Tuning a minibinder against an IS30 family transposase

The starting design is an 82-residue minibinder with two helices joined by a long, acidic loop. Its target is an IS30 family transposase from Flavobacteriales. The first helix lies along the target, while the loop and second helix add contacts nearby. All structures and outcomes here are model predictions, with nothing measured at the bench.

Target sequence: MNERKEFGHWEGDLVEGKNHKGYLLTLTERVSRFLFIRYIPNKSADIVANAMNDVLLPYKKVVKSITLDNGLEFASHEIVAKKLQAQIYFTNPYSSWQKGQIEHMNKLVRQYVKKGSAITKSTANKLKAVQKEINDRPFKVLNFCKPRDVFYTFVENVAFSA

Starting binder: QKGFKGFTEEEYKLLLRLLRRVFRLHEAIQNDPILYGLEDEDEDDDEEAKKARRKARKELLKAMDEYDKKMAEVKAKRAAAQ

Structure prediction before any mutation:
């Protein structure tokens, strides 16, 4: 299934902190590479689902699907599907281009939240700035446009479509 | 092709302003488990932070509702004019 060029398809991933302490939920829109990051204190499925819903609810009109791995932390996906009216896909394993995108976005996040460090509540206080800095960075794959600019251009076009 | 055809310039500017306000308010909300309906962390002890988060969420929801209502109103006018 190649949905790479159609706007509204998201990839979800859970980035683990040192010693299984704390997590980051990342949600990335495939076309624009727009990134949301949220602190997850533990990987309970209900916590993860509620976080996904809270992040994406204002953007419901541009959430066609969310692709996740088969981790237990995504077991409450039906709550997400119902609230956002979005299709939930599970992949195992991700395709080569999906792996490349995930690795790239993880590398960017790791510039601010170093591998091997703990993810704590103090990390959470920084995530708004981290998200902004990544989304305001020119991306070669976007012809050096910023993910933020590409994302909101699409969002606004969808909002004003008949 | 319609781009933003069917909206007056005044309607488009207003709706865009309301929509962008929703996104600004959403982006301003802190990463906080209480906003996800969870209460297990040190957050239980800080009532000022809890109050601020509830206010921020209420403001966002109000802004979303304001945008939705205005867009529905404009679209209803368009349908009636046909």
């Amino acid at each position: 299934m190649n949905e790479r060029k159609e706007f509204g398809h998201w990839e979800g991933d859970l980035v683990e902190g040192k010693n299984h302490k704390g997590y980051l939920l990342t949600l990335t829109e495939r076309v624009s590479r727009f990134l949301f990051i949220r602190y997850i204190p533990n990987k309970s499925a209900d916590i993860v689902a509620n976080a996904m819903n809270d992040v994406l609810l204002p953007y419901k009109k541009v959430v066609k699907s969310i692709t996740l791995d088969n981790g237990l932390e995504f077991a409450s996906h039906e709550i997400v599907a119902k609230k956002l009216q979005a299709q939930i896909y599970f992949t195992n394993p991700y395709s080569s281009w999906q792996k490349g995108q995930i690795e790239h976005m993880n590398k960017l996040v790791r510039q601010y939240v170093k591998k091997g460090s703990a993810i704590t509540k103090s990390t959470a206080n920084k995530l708004k700035a981290v998200q902004k800095e990544i989304n305001d960075r020119p991306f070669k794959v976007l012809n050096f446009c910023k993910p933020r600019d590409v994302f909101y251009t699409f969002v606004e076009n969808v909002a004003f479509s008949a | 092709q319609k781009g933003f055809k069917g909206f007056t310039e005044e309607e488009y500017k207003l709706l865009l302003r309301l929509l962008r306000r929703v996104f600004r308010l959403h982006e301003a909300i802190q990463n906080d488990p209480i906003l996800y309906g969870l209460e297990d962390e040190d957050e239980d002890d800080d009532e000022e932070a809890k109050k601020a988060r509830r206010k921020a969420r209420k403001e966002l929801l109000k802004a979303m509702d304001e945008y939705d209502k205005k867009m529905a109103e404009v679209k209803a006018k368009r349908a009636a004019a046909q």

Binder residues F7, Y12, L15, L16 and M71 gather around the target's F160. Farther along, the binder's F23 and H26 lean on the target's Y59, and its R20, E27 and R57 form salt bridges with the target's E156, R148 and D54. Each variant is compared with its parent, the best design up to that point.

We begin with L to A at position 19 and Y to F at 67. This mutant should bind far less avidly than the parent. Both original residues only graze the target near A159, and the variant cannot be placed reliably. Such light contacts don't explain the loss, though shrinking a leucine may weaken the binder's own packing.

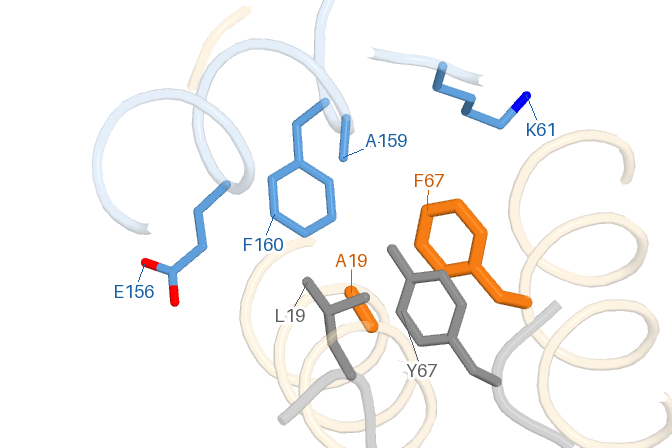
Binder positions 19 (L to A) and 67 (Y to F) near target E156 and A159, with old side chains gray, new ones orange and target residues blue. Dashes in these pictures mark polar contacts in a single prediction; the text goes by what most predictions agree on, which may be fewer bonds.

Changing H to M at position 26 and E to Y at 27 is predicted to render the binder much less potent at binding. In the parent, these first-helix residues supply a hydrogen bond to the backbone of target V55 and the salt bridge to target R148. Methionine cannot replace that bond, nor tyrosine the charge, and no convincing binding mode emerges. Either mutation could be responsible.

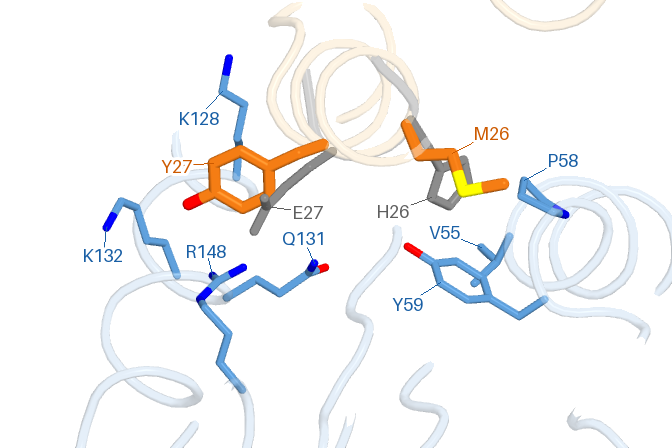
H to M at 26 and E to Y at 27, overlaid near target V55, Y59 and R148.

The next variant carries R to Y at position 20, E to R at 27 and M to K at 64. It is modelled as binding far less tightly than the parent. Its placement is uncertain, but the chemistry suggests trouble: the bridge to target E156 is gone, arginine would face target R148, and lysine brings charge to the greasy target L57 and P58.

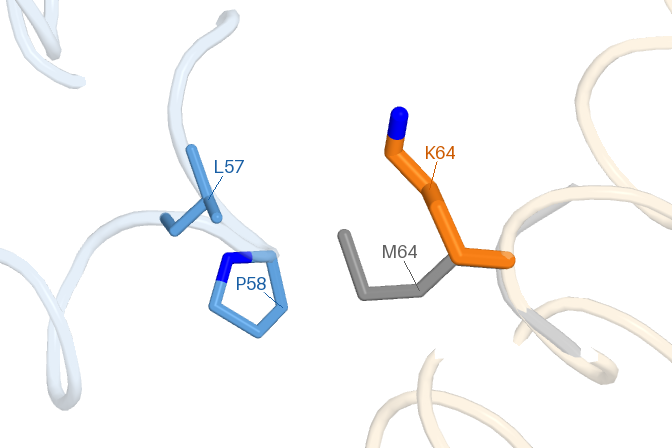
M to K at 64, overlaid beside target L57 and P58.

With D to E at position 40 and M to R at 71, the binder should be much less avid. The loop aspartate has no lasting target contact, whereas the second-helix methionine rests on target F160. No dependable complex results, perhaps because arginine suits that nonpolar cluster poorly.

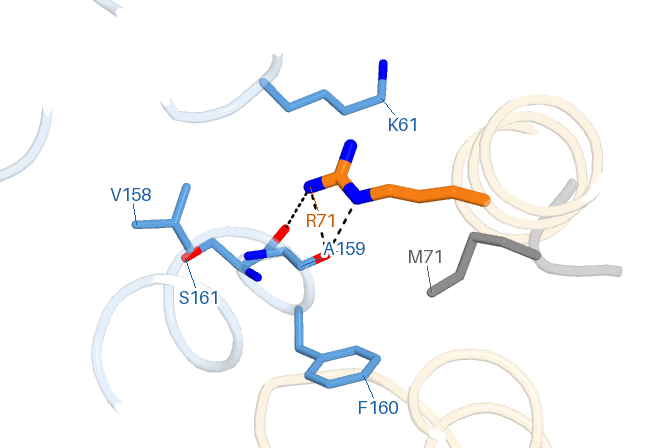
M to R at 71, near target K61 and F160.

Combining Y to V at position 12, F to I at 23 and H to L at 26 lowers predicted potency sharply, leaving the pose unresolved. Smaller, branched side chains may not reach target F160, or fill the patch of target Y59, Y152 and V155, as the rings do. Leucine also gives up the histidine's hydrogen bond.

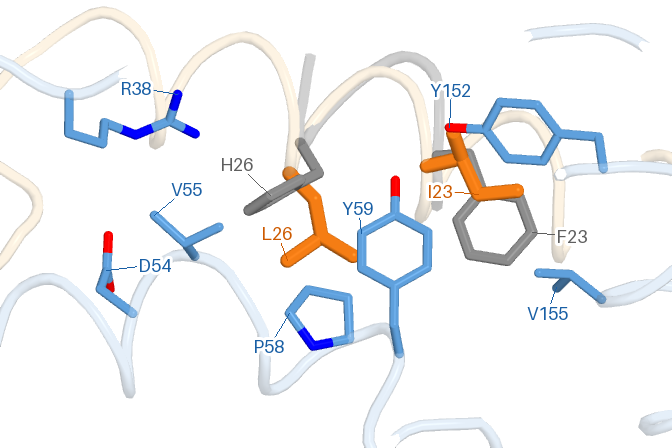
F to I at 23 and H to L at 26, overlaid near target V55, Y59 and Y152.

A variant with L to K at position 19 and L to I at 38 is expected to bind far less tightly. It finds no settled position. The loop leucine touches target I47, and isoleucine is a modest swap, so suspicion leans toward position 19, where both substitutes so far remove hydrophobic bulk.

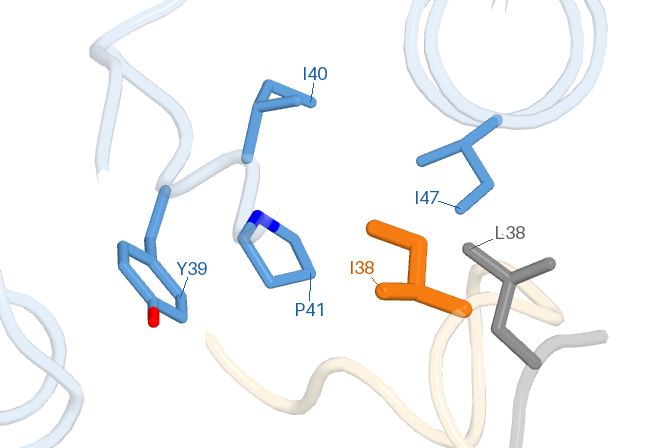
L to I at 38, near target Y39 and I47.

Now come K to F at position 5, Y to A at 36 and K to R at 75. This mutant should bind far more avidly than the parent. The lysine at 5 has no stable partner, but phenylalanine lies against target N157 and F160, extending the nonpolar cluster. Alanine at 36 sheds the tyrosine's contacts with target A51 and D54, yet hydrogen-bonds to target R38 through its backbone, while the binder's L38 shifts from target I47 to N50 and A51. Position 75 trades an unfavorable approach to target K61 for contact with target A162. The credit cannot be divided, and all three mutations enter the new parent.

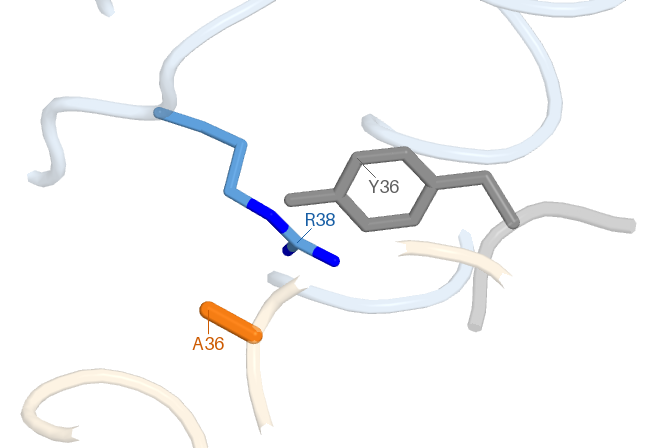
Y to A at 36, overlaid beside target R38.

Introducing L to M at position 15, L to K at 16 and R to Q at 57 makes the binder less potent in the prediction. Both first-helix replacements still touch target F160, though lysine is probably a poorer neighbor for the ring. Glutamine at 57 escapes a like charge in target R38 but forfeits the salt bridge with target D54, which may be the greater cost.

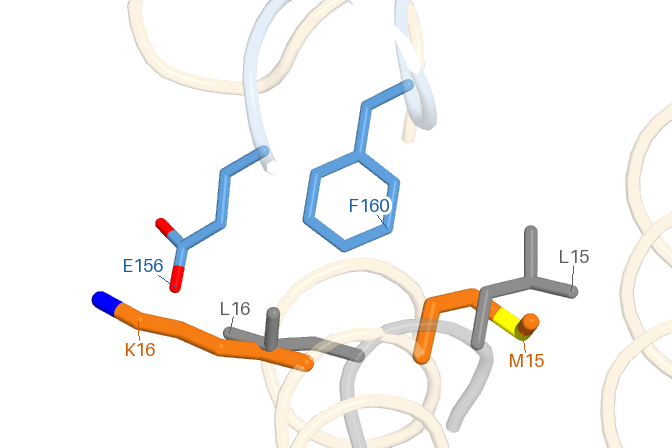
L to M at 15 and L to K at 16, beside target E156 and F160.

The variant with F to L at position 23, E to Y at 41 and D to E at 68 is computed to bind about as tightly as the parent. Leucine keeps the phenylalanine's partners, target Y59, Y152 and V155, suggesting that a ring is optional here. Loop position 41 moves from target P41 to Y39, and position 68 loses only a faint touch on target K61. The parent stays.

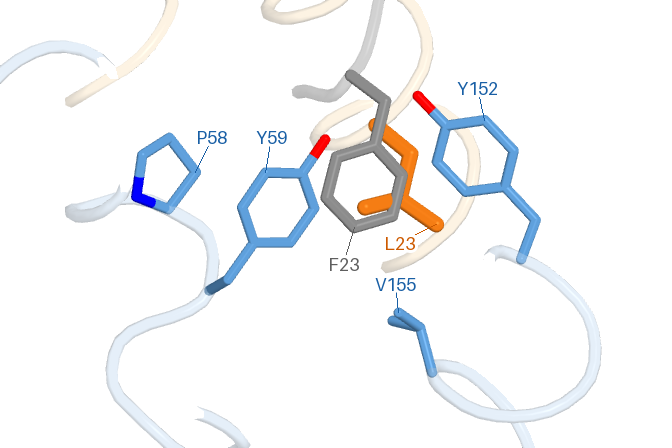
F to L at 23, among target Y59, Y152 and V155.

The mutant with F to L at position 5, F to E at 7 and A to L at 36 should bind much less avidly. It strips two aromatic rings from around target F160, replacing one with an acid, and adds bulk beside target R38. With no trustworthy pose to inspect, disruption of the F160 cluster is a plausible guess.

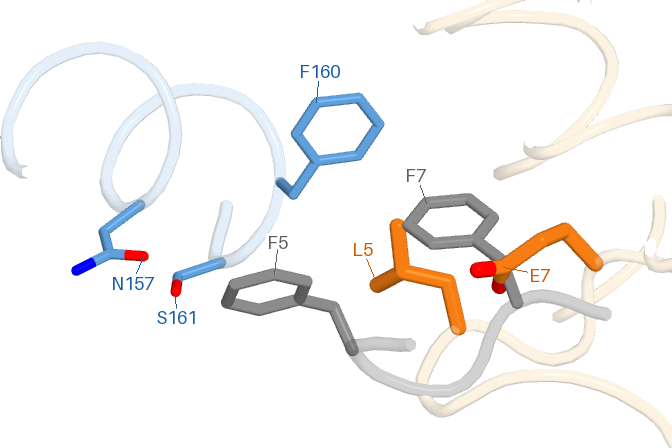
F to L at 5 and F to E at 7, overlaid near target N157 and F160.

Swapping L to W at position 15, E to L at 41 and M to V at 64 is predicted to cut potency severely, and the docking becomes uncertain. Tryptophan may crowd target F160, while valine, short and a poor helix former, may fall short of target L57 and P58. The loop also loses a charge near target P41.

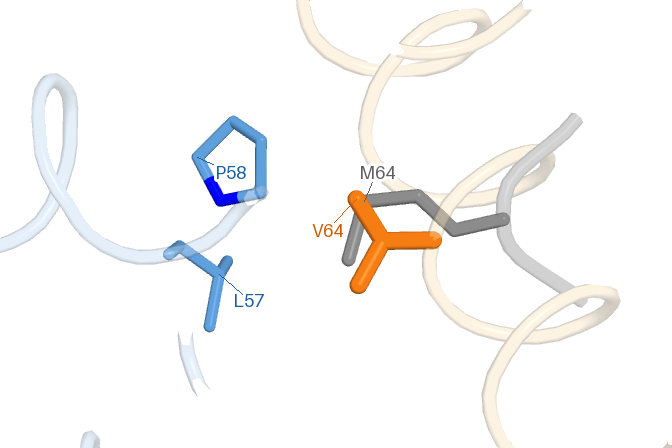
M to V at 64, beside target L57 and P58.

Next are F to M at position 23 and E to Y at 27. This variant is modelled as binding more tightly than the parent. Flexible methionine keeps target Y59, Y152 and V155 and also reaches E156. Tyrosine gives up the glutamate's salt bridge to target R148 and hydrogen bond to Y152, but settles against target F34, F36 and R148 and hydrogen-bonds to N135. Both mutations carry forward. The same tyrosine fared badly alongside methionine at 26, so its surroundings appear to matter.

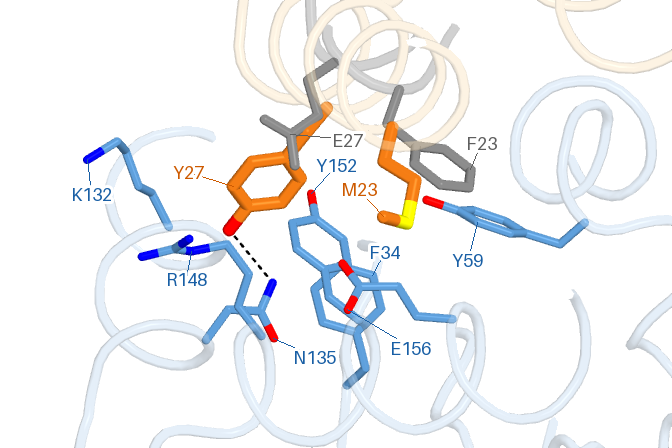
F to M at 23 and E to Y at 27, with target F34, Y59, N135, R148 and Y152.

With R to E at position 20 and R to Y at 57, the binder should be far less avid than its new parent. No clear pose survives. Both arginines pair with target acids, E156 and D54, so these bridges disappear, and glutamate at 20 would likely repel its former partner.

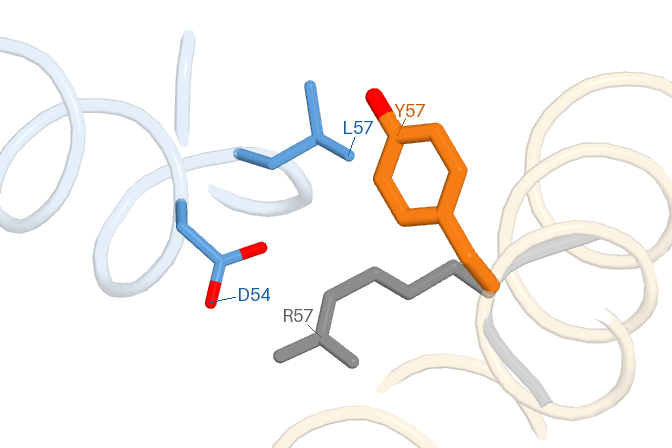
R to Y at 57, overlaid near target D54 and L57.

Changing L to K at position 16 and N to D at 31 reduces predicted potency. Lysine again keeps contact with target E156 and F160. At the end of the first helix, aspartate loses the asparagine's hydrogen bond to target Q131 and touches target K128 instead. Both variants with lysine at 16 fall behind, hinting that leucine is preferred, though neither tests it alone.

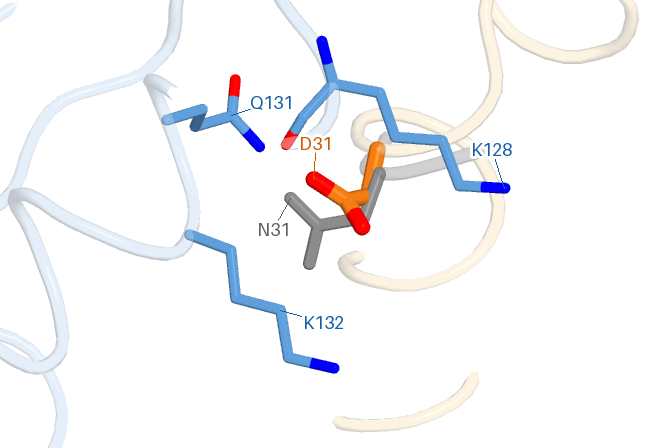
N to D at 31, near target K128 and Q131.

The variant with L to R at position 19 and L to P at 38 is expected to bind much less tightly, and its placement is doubtful. The leucines now lie against target E156 and against target N50 and D54, respectively. Arginine might seem a match for E156, but position 19 may need its hydrophobic bulk, and proline could distort the loop.

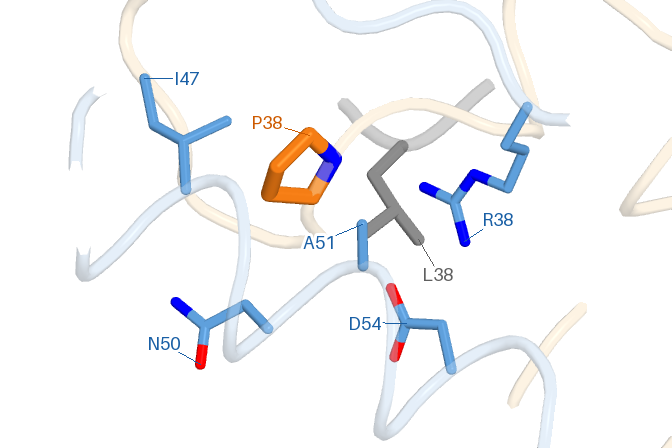
L to P at 38, near target N50 and D54.

The mutant carrying Y to I at position 12, G to S at 37 and L to F at 61 should bind far less avidly. It yields no reliable complex. Binder residues 37 and 61 only brush target R38 and L57, so their contacts explain little. As with valine earlier, isoleucine at 12 may cover target F160 less well than tyrosine.

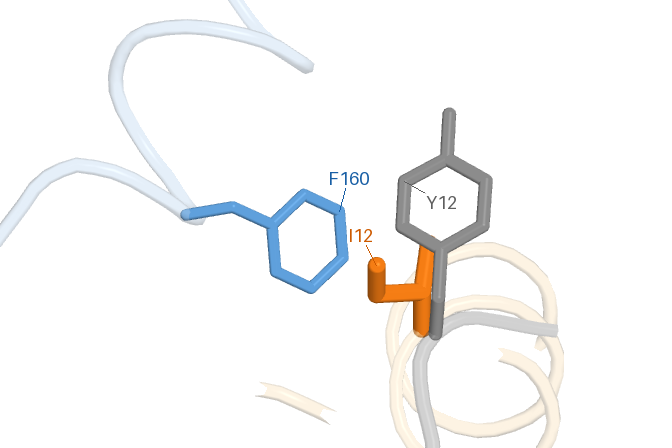
Y to I at 12, beside target F160.

Reverting F to K at position 5 and M to F at 23 renders the binder much less potent in the model. Lysine still touches target F160 and hydrogen-bonds to the backbone of target N157, but offers no ring. Phenylalanine at 23 loses contact with target E156, and the binder's Y27 loses its bond to target N135. At least one of the reverted positions evidently matters, though these small shifts don't fully explain so large a drop.

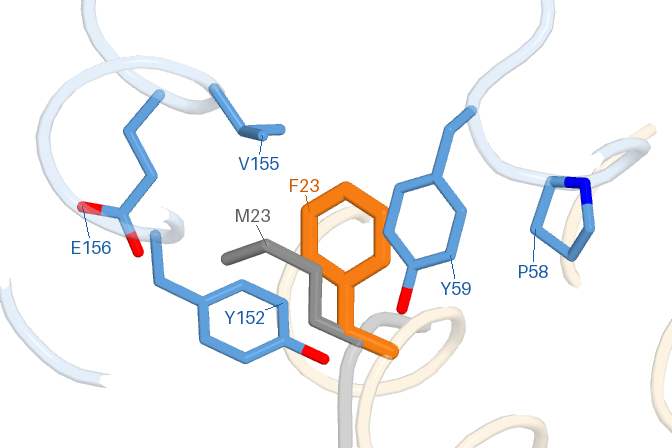
M to F at 23, among target Y59, Y152, V155 and E156.

A variant with M to R at position 23 and H to Q at 26 is computed to bind far less tightly. No credible pose is found. Arginine would push charge into the hydrophobic patch around target Y152 and V155, and glutamine, although able to hydrogen-bond, lacks the ring that sits against target F36, P58 and Y59.

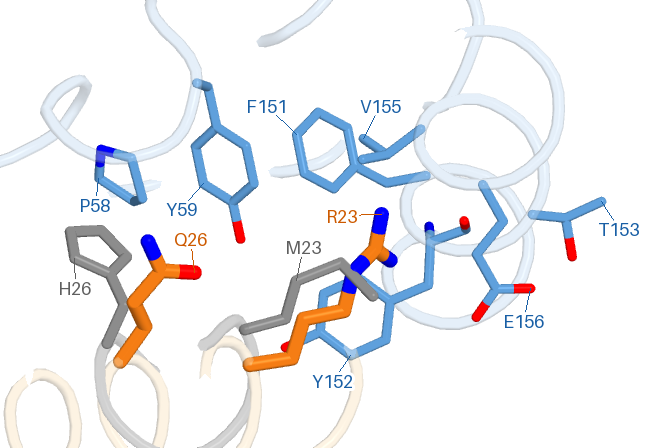
M to R at 23 and H to Q at 26, overlaid near target P58, Y59 and Y152.

The best design overall therefore carries K to F at position 5, F to M at 23, E to Y at 27, Y to A at 36 and K to R at 75. It is predicted to bind far more strongly than the starting design, with a confidently modelled interface.

Final binder: QKGFFGFTEEEYKLLLRLLRRVMRLHYAIQNDPILAGLEDEDEDDDEEAKKARRKARKELLKAMDEYDKKMAEVRAKRAAAQ

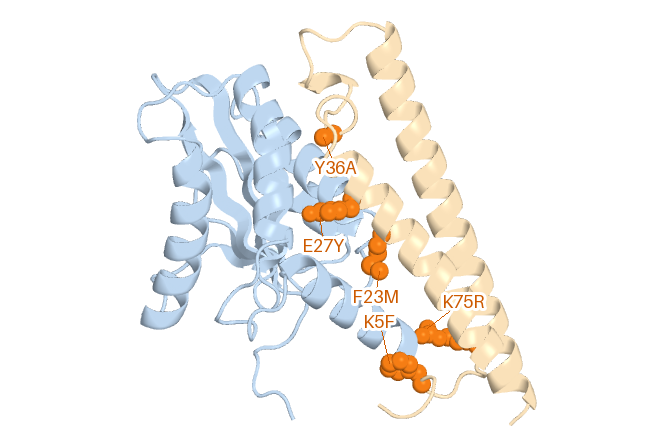
The final complex, with the target pale blue, the binder pale orange and side chains that differ from the start as orange spheres.

For this target, the predictions favor a nonpolar cradle around its F160, built from aromatic binder residues at 5, 7 and 12, leucines at 15 and 16, and methionine at 71, with leucine kept nearby at 19. The target's Y59, Y152 and V155 patch suits a hydrophobic residue at binder position 23: methionine in the best design, with leucine tolerated in an earlier one. Beside it, they favor histidine at 26 for the backbone of target V55, and tyrosine at 27 for target F34, F36 and N135. Methionine at 64 covers target L57 and P58.

Around these patches, the predictions favor arginines at binder positions 20 and 57 facing target E156 and D54, asparagine at 31 for target Q131, a small residue at 36 beside target R38, and arginine at 75 near target A162. They argue against adding charge to the hydrophobic contacts, shrinking the rings around F160, replacing H26 on the binder or breaking the arginine salt bridges. Because every variant changes several residues together, each single-position preference remains an inference.